# Fitting a minibinder to the helices of MIX23

This site on Protein MIX23 mixes oily side chains with acids and amides on a mostly helical surface. A binder must cover the nonpolar parts without leaving polar groups cut off from both water and hydrogen-bond partners. All structures and binding effects described here are computed, not measured.

Target sequence: MDLTQRVECADFQLFQANLKVMRDIDDKIINTLNSKLPTNFSRNDVNPSTTCKELFTELSSTYAHREKVIKGCITLSANRIKLLAGEKDADPDNASILKDLRKEQTKLRMLQSELGVEEVVKERSLKVFQERCRAYYKP

Starting minibinder, 87 residues: SREAMLAKAAQLHRDLEEMISYYENSDEEDAEERAENAKAVLKRFLKVKAKIEKGEKLSPAELWHHSFVPLPTEKFKKHAAEMAANQ

Structure prediction before any mutation:
């Protein structure tokens, strides 16, 4: 378990904000497809096969990284819930443990929702990529 | 922009070093662990900062690492606010 992963997952509001920023990279990649692959390539310095390959690599890399980060946080949160449930069983009148358990359960539910959003975004972006690049590059 | 990324990188570098110094001299519970967390973040961040200074393109993972600072304690927040008020 990467020590910095614990740090990244601890501040969930910051984590969500950073996810939104990273998802904007997908939009920029798609906009590049729309602007660099019009129906007319009149410039000699533009190669649609190379452009499509580079953009697919970038899309794939950004999805792989975001998915890994979200799944990592899900694992950490699930493990912490298991520990807090054990502490609750040992000290059931401790209001602080119960508060932390509820907070972590809410966080896990939100992380699972974020993973669902990623899967939808990935499917939509890859569909656009396939529609625009199928004549030039088949990964 | 490149200028904005350089300015953010310089600020994040200062923030991480201040956090490390604070927790190394702190008697707070978990201060040693918090200092180690900040050092690990700084080590990974310095690799990204070097790329920014060279003008190299960052991967999605490197952009992600550029964005995080360890969660501060309330005592650290008070310390940082006092340092800012002395401007």
């Amino acid at each position: 378990m990467d020590l910095t992963q614990r740090v990244e997952c601890a501040d969930f509001q910051l984590f969500q904000a950073n996810l939104k920023v990273m998802r904007d990279i997908d939009d920029k990649i798609i906009n590049t497809l729309n602007s660099k692959l019009p129906t007319n390539f009149s410039r000699n310095d533009v190669n649609p096969s190379t452009t499509c390959k580079e953009l697919f690599t970038e899309l794939s890399s950004t999805y792989a990284h975001r998915e890994k980060v979200i799944k990592g946080c899900i694992t950490l949160s699930a493990n912490r819930i298991k520990l807090l449930a054990g502490e609750k069983d040992a000290d059931p009148d401790n209001a602080s443990i119960l508060k932390d358990l509820r907070k972590e359960q809410t966080k896990l539910r939100m992380l699972q929702s974020e993973l669902g959003v990623e899967e939808v975004v990935k499917e939509r972006s890859l569909k656009v990529f396939q529609e625009r690049c199928r004549a030039y590059y088949k990964p | 922009s490149r200028e904005a990324m350089l300015a953010k990188a310089a600020q994040l570098h200062r923030d991480l070093e201040e956090m490390i110094s604070y927790y190394e001299n702190s008697d707070e519970e978990d201060a040693e662990e918090r200092a180690e967390n900040a050092k690990a973040v700084l080590k990974r961040f310095l690799k990204v900062k070097a790329k920014i200074e060279k003008g190299e393109k960052l991967s999605p993972a490197e952009l992600w690492h550029h964005s995080f600072v360890p969660l501060p304690t309330e005592k650290f927040k008070k310390h940082a606010a006092e340092m800012a008020a002395n401007q």

Each round makes one change to the current lead, the best design so far.

## Helix 3 and the surface around the target's Asn18

Round 1. Imagine a binder that differs from the start only by P70T, in helix 3. The start has no reliable pose, so Pro70's contacts are unknown. How would predicted affinity compare?

Prediction: Much higher, and this variant becomes the current lead. Thr70 makes no lasting contact with the target, so contacts do not explain the gain. Proline cannot donate a backbone hydrogen bond, and replacing it may steady the helix.

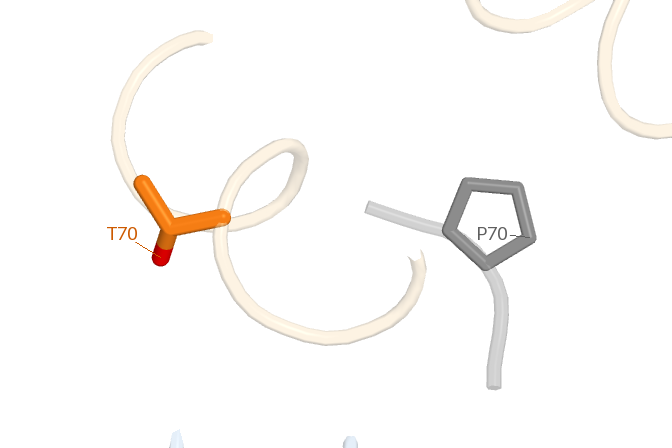
P70T with the binders superimposed, old side chain gray and new orange; target residues, blue in close-ups, are too distant to appear here. These views use one predicted model apiece and draw its polar contacts as dashes; only those that persist from model to model count as bonds in the text.

Round 2. The binder's Phe68 rests against the target's Glu8 and Asn18, with a backbone hydrogen bond to Asn18. True or false: F68S is expected to favor binding.

Prediction: False; it disfavors binding. Ser68 hydrogen-bonds to Glu8, and the binder's Arg44 gains links to the target's Thr4 and Glu8. However, the binder's Trp64 loses its backbone bond to Asn18, its Leu71 leaves Asn18, and its His65 loses a hydrogen bond to Glu8. The new polar contacts apparently cannot replace the ring's packing.

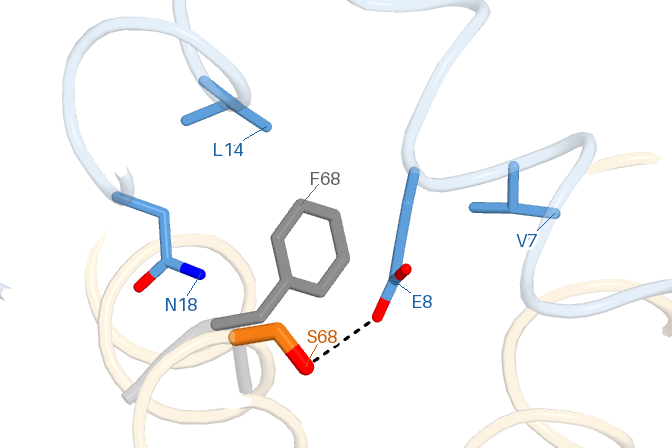
F68S beside the target's Val7, Glu8, Leu14 and Asn18.

Round 3. The binder's Trp64 nestles among the target's Phe15, Asn18, Leu19, Met22, His65 and Val69, with a hydrogen bond to Glu8 and a backbone one to Asn18. Is W64Y deleterious to modelled binding?

Prediction: Yes, severely. The binder can no longer be placed with confidence. Tyrosine probably cannot reproduce the indole's broad surface and hydrogen-bond geometry.

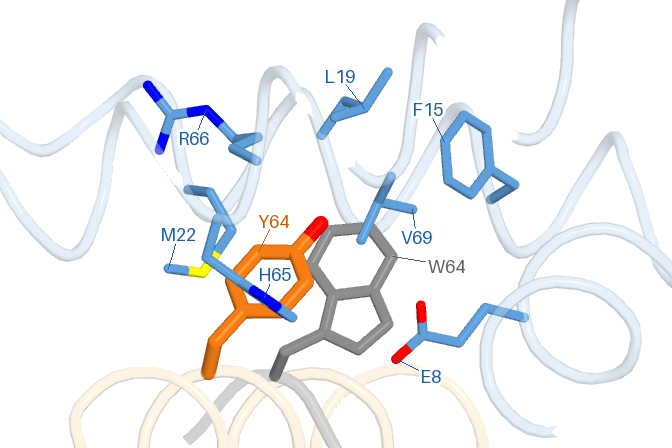
W64Y among the target's Glu8, Phe15, Leu19, Met22 and His65.

Round 4. Had F68N replaced the binder's ring that lies against the target's Glu8 and Asn18, would the predicted hold be firmer?

Prediction: No, far less firm, and no dependable pose emerges. A small polar amide likely covers too little of this surface.

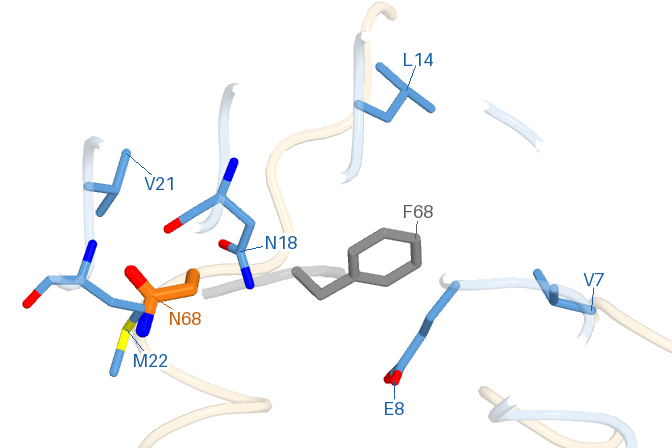
F68N, superimposed on the earlier design, near the target's Val7, Glu8, Leu14 and Asn18.

Round 5. F68W changes that same phenylalanine beside the target's Glu8 and Asn18. How should it rank against the current lead in computed binding?

Prediction: Above it, so F68W is carried forward with P70T. Trp68 preserves the old contacts and also reaches the target's Val7. The larger ring system seems to extend the packing that serine and asparagine could not supply.

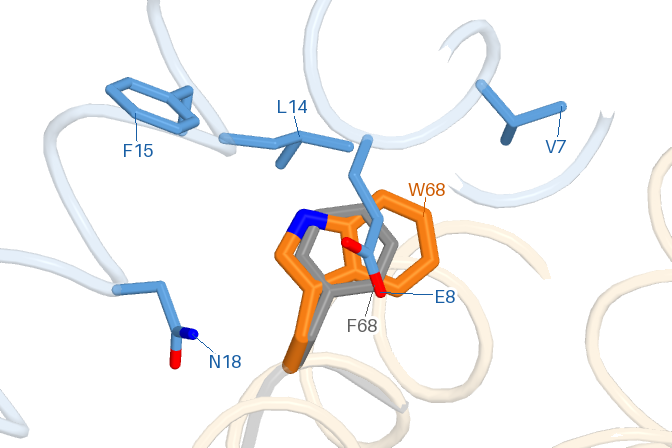
F68W with the target's Val7, Glu8, Leu14, Phe15 and Asn18.

Round 6. The binder's Trp68 now lies across the target's Val7, Glu8 and Asn18. Is modelled complex formation favored or disfavored by W68K?

Prediction: Strongly disfavored, with the binder's placement now uncertain. Lysine could in principle pair with Glu8, but this position appears to need an aromatic face more than a charge.

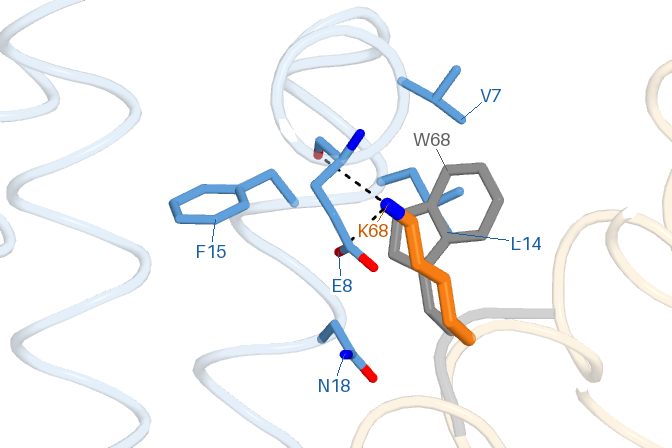
W68K near the target's Val7, Glu8, Leu14, Phe15 and Asn18.

Round 7. One turn along, the binder's Leu71 touches the target's Leu14, Ala17 and Asn18. With L71Y as the only difference, how would predicted affinity compare with the current lead's?

Prediction: Lower. Tyr71 retains only Leu14, although the binder's Arg44 gains a salt bridge to the target's Glu8. The long, flat ring probably fits less closely than leucine's forked tip.

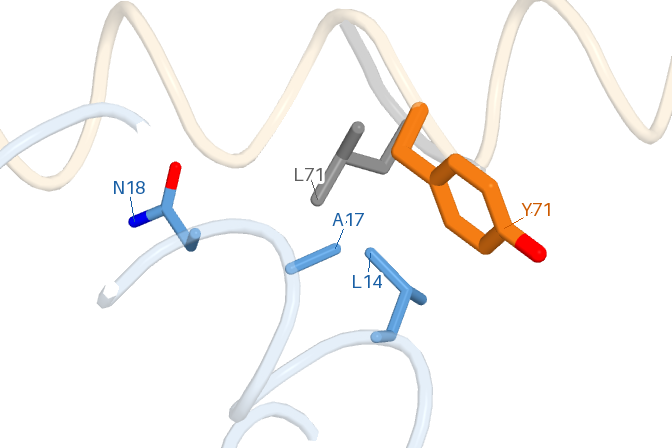
L71Y beside the target's Leu14, Ala17 and Asn18.

Round 8. The binder's Trp64 bonds to the target's Glu8 and sits against residues including Phe15, Leu19 and Met22. True or false: W64R is expected to favor binding.

Prediction: False; it heavily disfavors binding and leaves no trustworthy pose. Arginine can donate hydrogen bonds, but it presumably brings charge into a largely oily pocket and, like tyrosine, lacks the indole's shape.

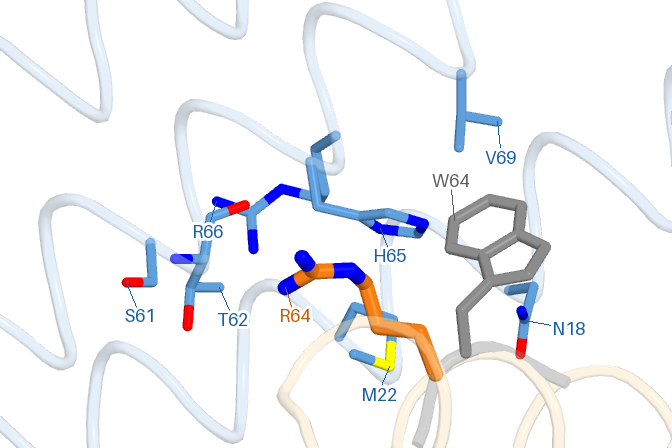
W64R, superimposed on the earlier design, near the target's Asn18, Met22, His65 and Arg66.

Round 9. L71I puts an isomer in place of the binder's leucine facing the target's Leu14, Ala17 and Asn18. Is it deleterious to computed binding?

Prediction: Yes. Ile71 keeps Ala17 and Asn18 but loses Leu14. Since size is unchanged, branching next to the backbone is the likely cause.

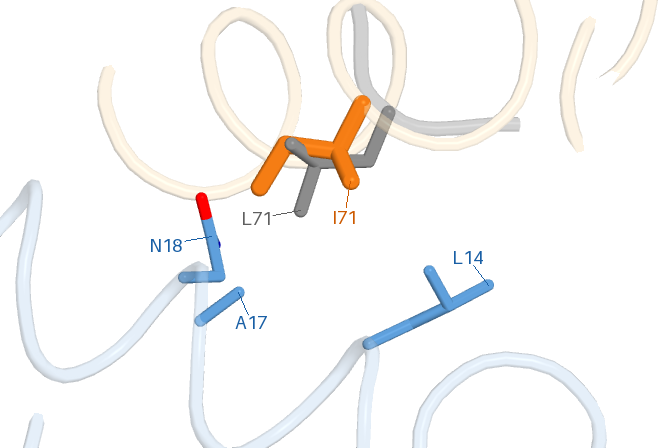
L71I with the target's Leu14, Ala17 and Asn18.

## The start of helix 3 and neighboring helix 2

Round 10. The binder's Pro60, at the start of helix 3, leans on the target's Ser61, Thr62 and His65. Had the binder carried P60L, would it be expected to hold on more firmly?

Prediction: No, much less firmly, and without a well-defined pose. Proline often suits a helix's first turn, and its compact ring may fit where leucine cannot.

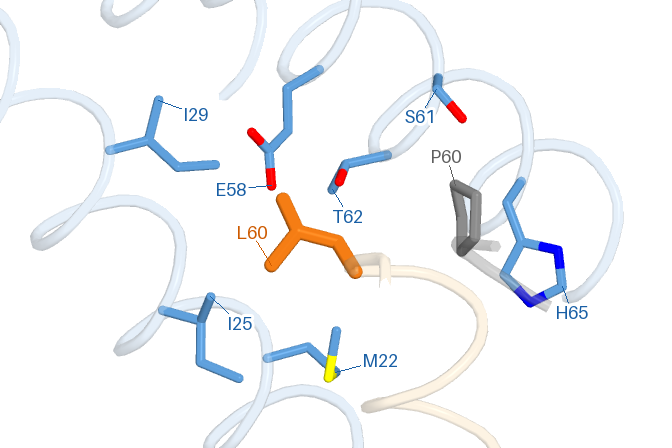
P60L near the target's Met22, Glu58, Ser61, Thr62 and His65.

Round 11. Val41, in the binder's helix 2, only grazes the target's Thr4 and Val7. Where should V41E rank in predicted binding?

Prediction: Far below the current lead, with no reliable placement on the target. Such light contacts hardly explain the drop. The new charge may be repelled by the target's nearby Glu8 or disturb the binder's own packing.

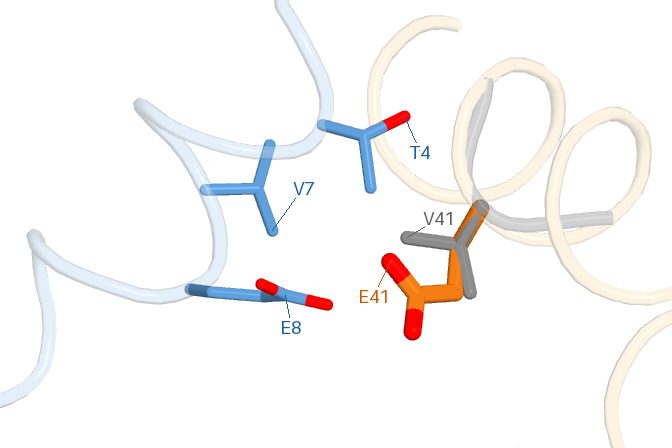
V41E, superimposed on the earlier design, beside the target's Thr4, Val7 and Glu8.

Round 12. The binder's Ala40 meets the target's Leu3 and has a backbone hydrogen bond to Thr4. Does A40R favor or disfavor the modelled complex?

Prediction: It disfavors it. Arg40 still touches Leu3, but the Thr4 bond disappears, while the binder's Lys57 gains a salt bridge to the target's Glu58. A long side chain may crowd this close approach.

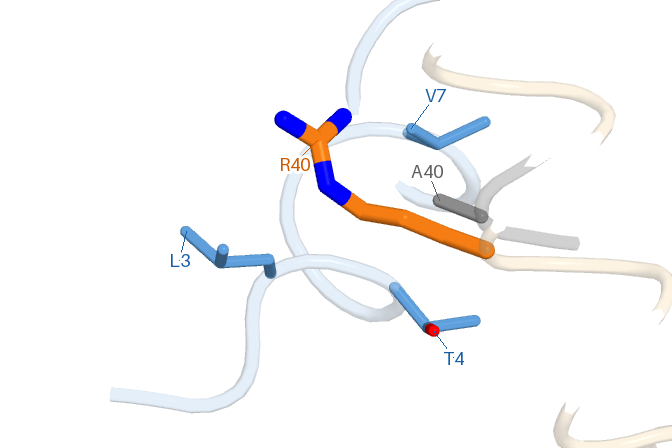
A40R near the target's Leu3, Thr4 and Val7.

Round 13. Imagine A40W instead, replacing the same alanine next to the target's Leu3 and Thr4. How would computed affinity compare?

Prediction: Lower than the current lead's. Trp40 contacts Leu3 and hydrogen-bonds to Thr4, and the binder's Pro72 now meets the target's Leu14. These contacts do not explain the loss, though arginine and tryptophan together suggest limited room.

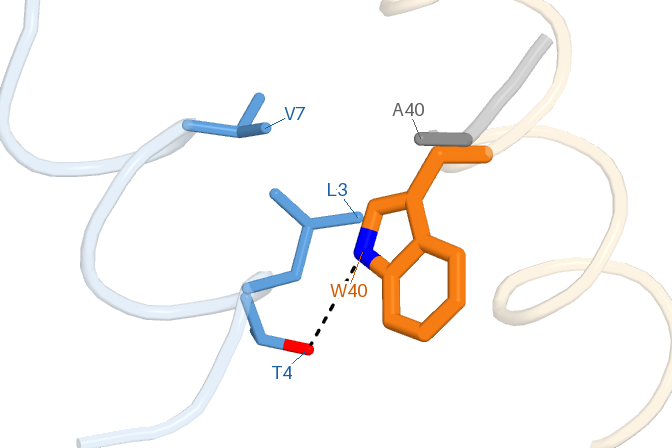
A40W near the target's Leu3, Thr4 and Val7.

Round 14. Back in helix 3, the binder's Ala61 touches the target's His65. True or false: A61V is expected to favor binding.

Prediction: False; it disfavors binding. Val61 keeps that contact, but neighboring Pro60 loses it. The binder's Trp64 loses its backbone bond to the target's Asn18, and the binder's own His65 loses its bond to the target's Glu8. In exchange, Trp64 packs against Glu8, and the binder's Arg44 and Lys57 form salt bridges with the target's Glu8 and Glu58, respectively. The extra bulk may nudge the helix out of its seat.

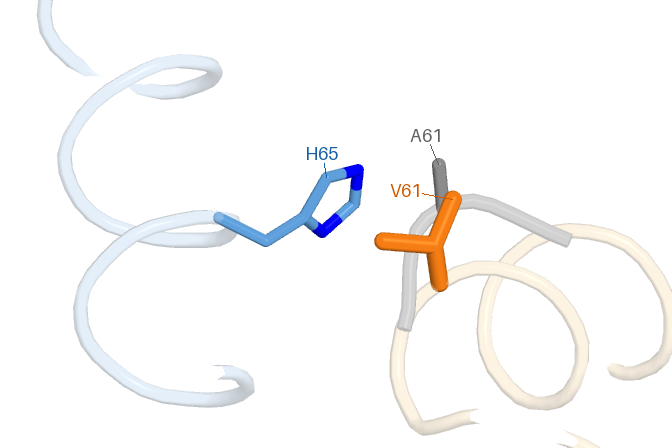
A61V beside the target's His65.

## Helix 3 near the target's Leu14

Round 15. The binder's Leu71 still spans the target's Leu14, Ala17 and Asn18. Is L71V deleterious to predicted binding?

Prediction: Yes, severely. Val71 touches only Leu14 and is probably too short to bridge the patch. As with tyrosine and isoleucine, part of leucine's footprint is lost.

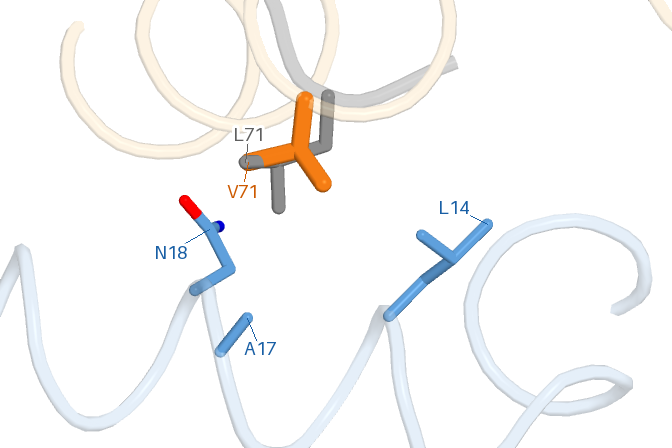
L71V facing the target's Leu14, Ala17 and Asn18.

Round 16. Pro72 in the current lead has no persistent contact with the target. Had the binder carried P72L, would its modelled grip be firmer?

Prediction: Yes, far firmer, and P72L joins the current lead. Leu72 settles against the target's Leu14, which the binder's Trp68 now reaches too. Added nonpolar packing and a more regular helix may both contribute.

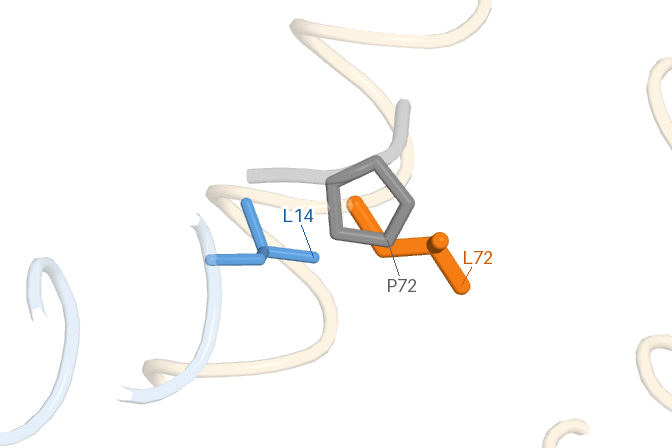
P72L beside the target's Leu14.

Round 17. The binder's Lys75 forms a salt bridge with the target's Asp11. How should K75I rank against the current lead in computed binding?

Prediction: About level, so Lys75 stays. Ile75 gives up the bridge and only brushes the target's Leu14, while the binder's Arg44 loses its bridge to the target's Asp2. These ion pairs may add little, perhaps because water competes for the charges.

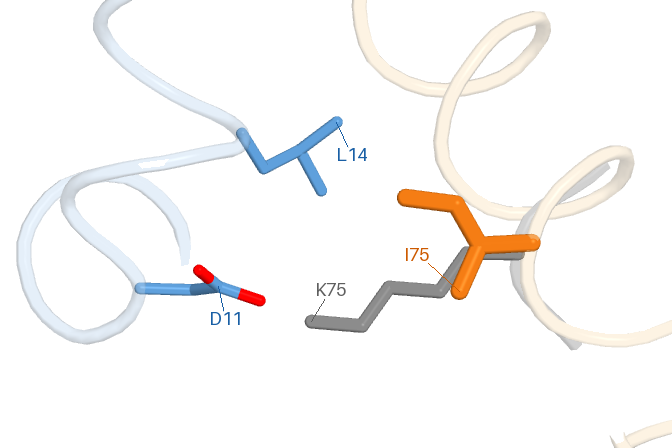
K75I with the target's Asp11 and Leu14.

## The whole interface

The best design overall carries P70T, F68W and P72L. It has a confidently modelled interface and is predicted to bind far better than the start.

Final sequence: SREAMLAKAAQLHRDLEEMISYYENSDEEDAEERAENAKAVLKRFLKVKAKIEKGEKLSPAELWHHSWVTLLTEKFKKHAAEMAANQ

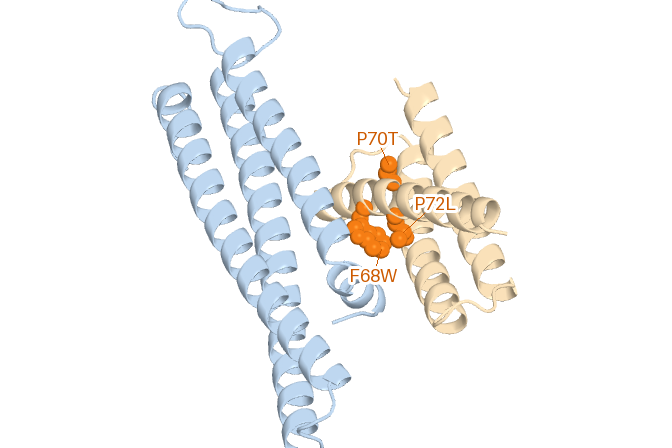
The final complex, with the target pale blue, the binder pale orange and side chains that differ from the start as orange spheres.

What does this target want from a binder? The predictions favor an interface carried by helix 3. Tryptophan at binder position 64 fills the pocket around the target's Phe15, Leu19 and Met22 while bonding to Glu8 and Asn18. Binder position 68 needs an aromatic ring, preferably tryptophan, and leucines at 71 and 72 cover the target's Leu14, with 71 also reaching Ala17 and Asn18.

The predictions also favor proline at binder position 60, but threonine and leucine over the prolines at 70 and 72. They argue against enlarging the binder's Ala40 or Ala61, putting an acid at 41, reshaping Leu71, or trading the aromatic anchors for polar or charged side chains. Extra salt bridges rescue none of the variants that gain them, so predicted binding here seems to depend chiefly on closely fitted packing.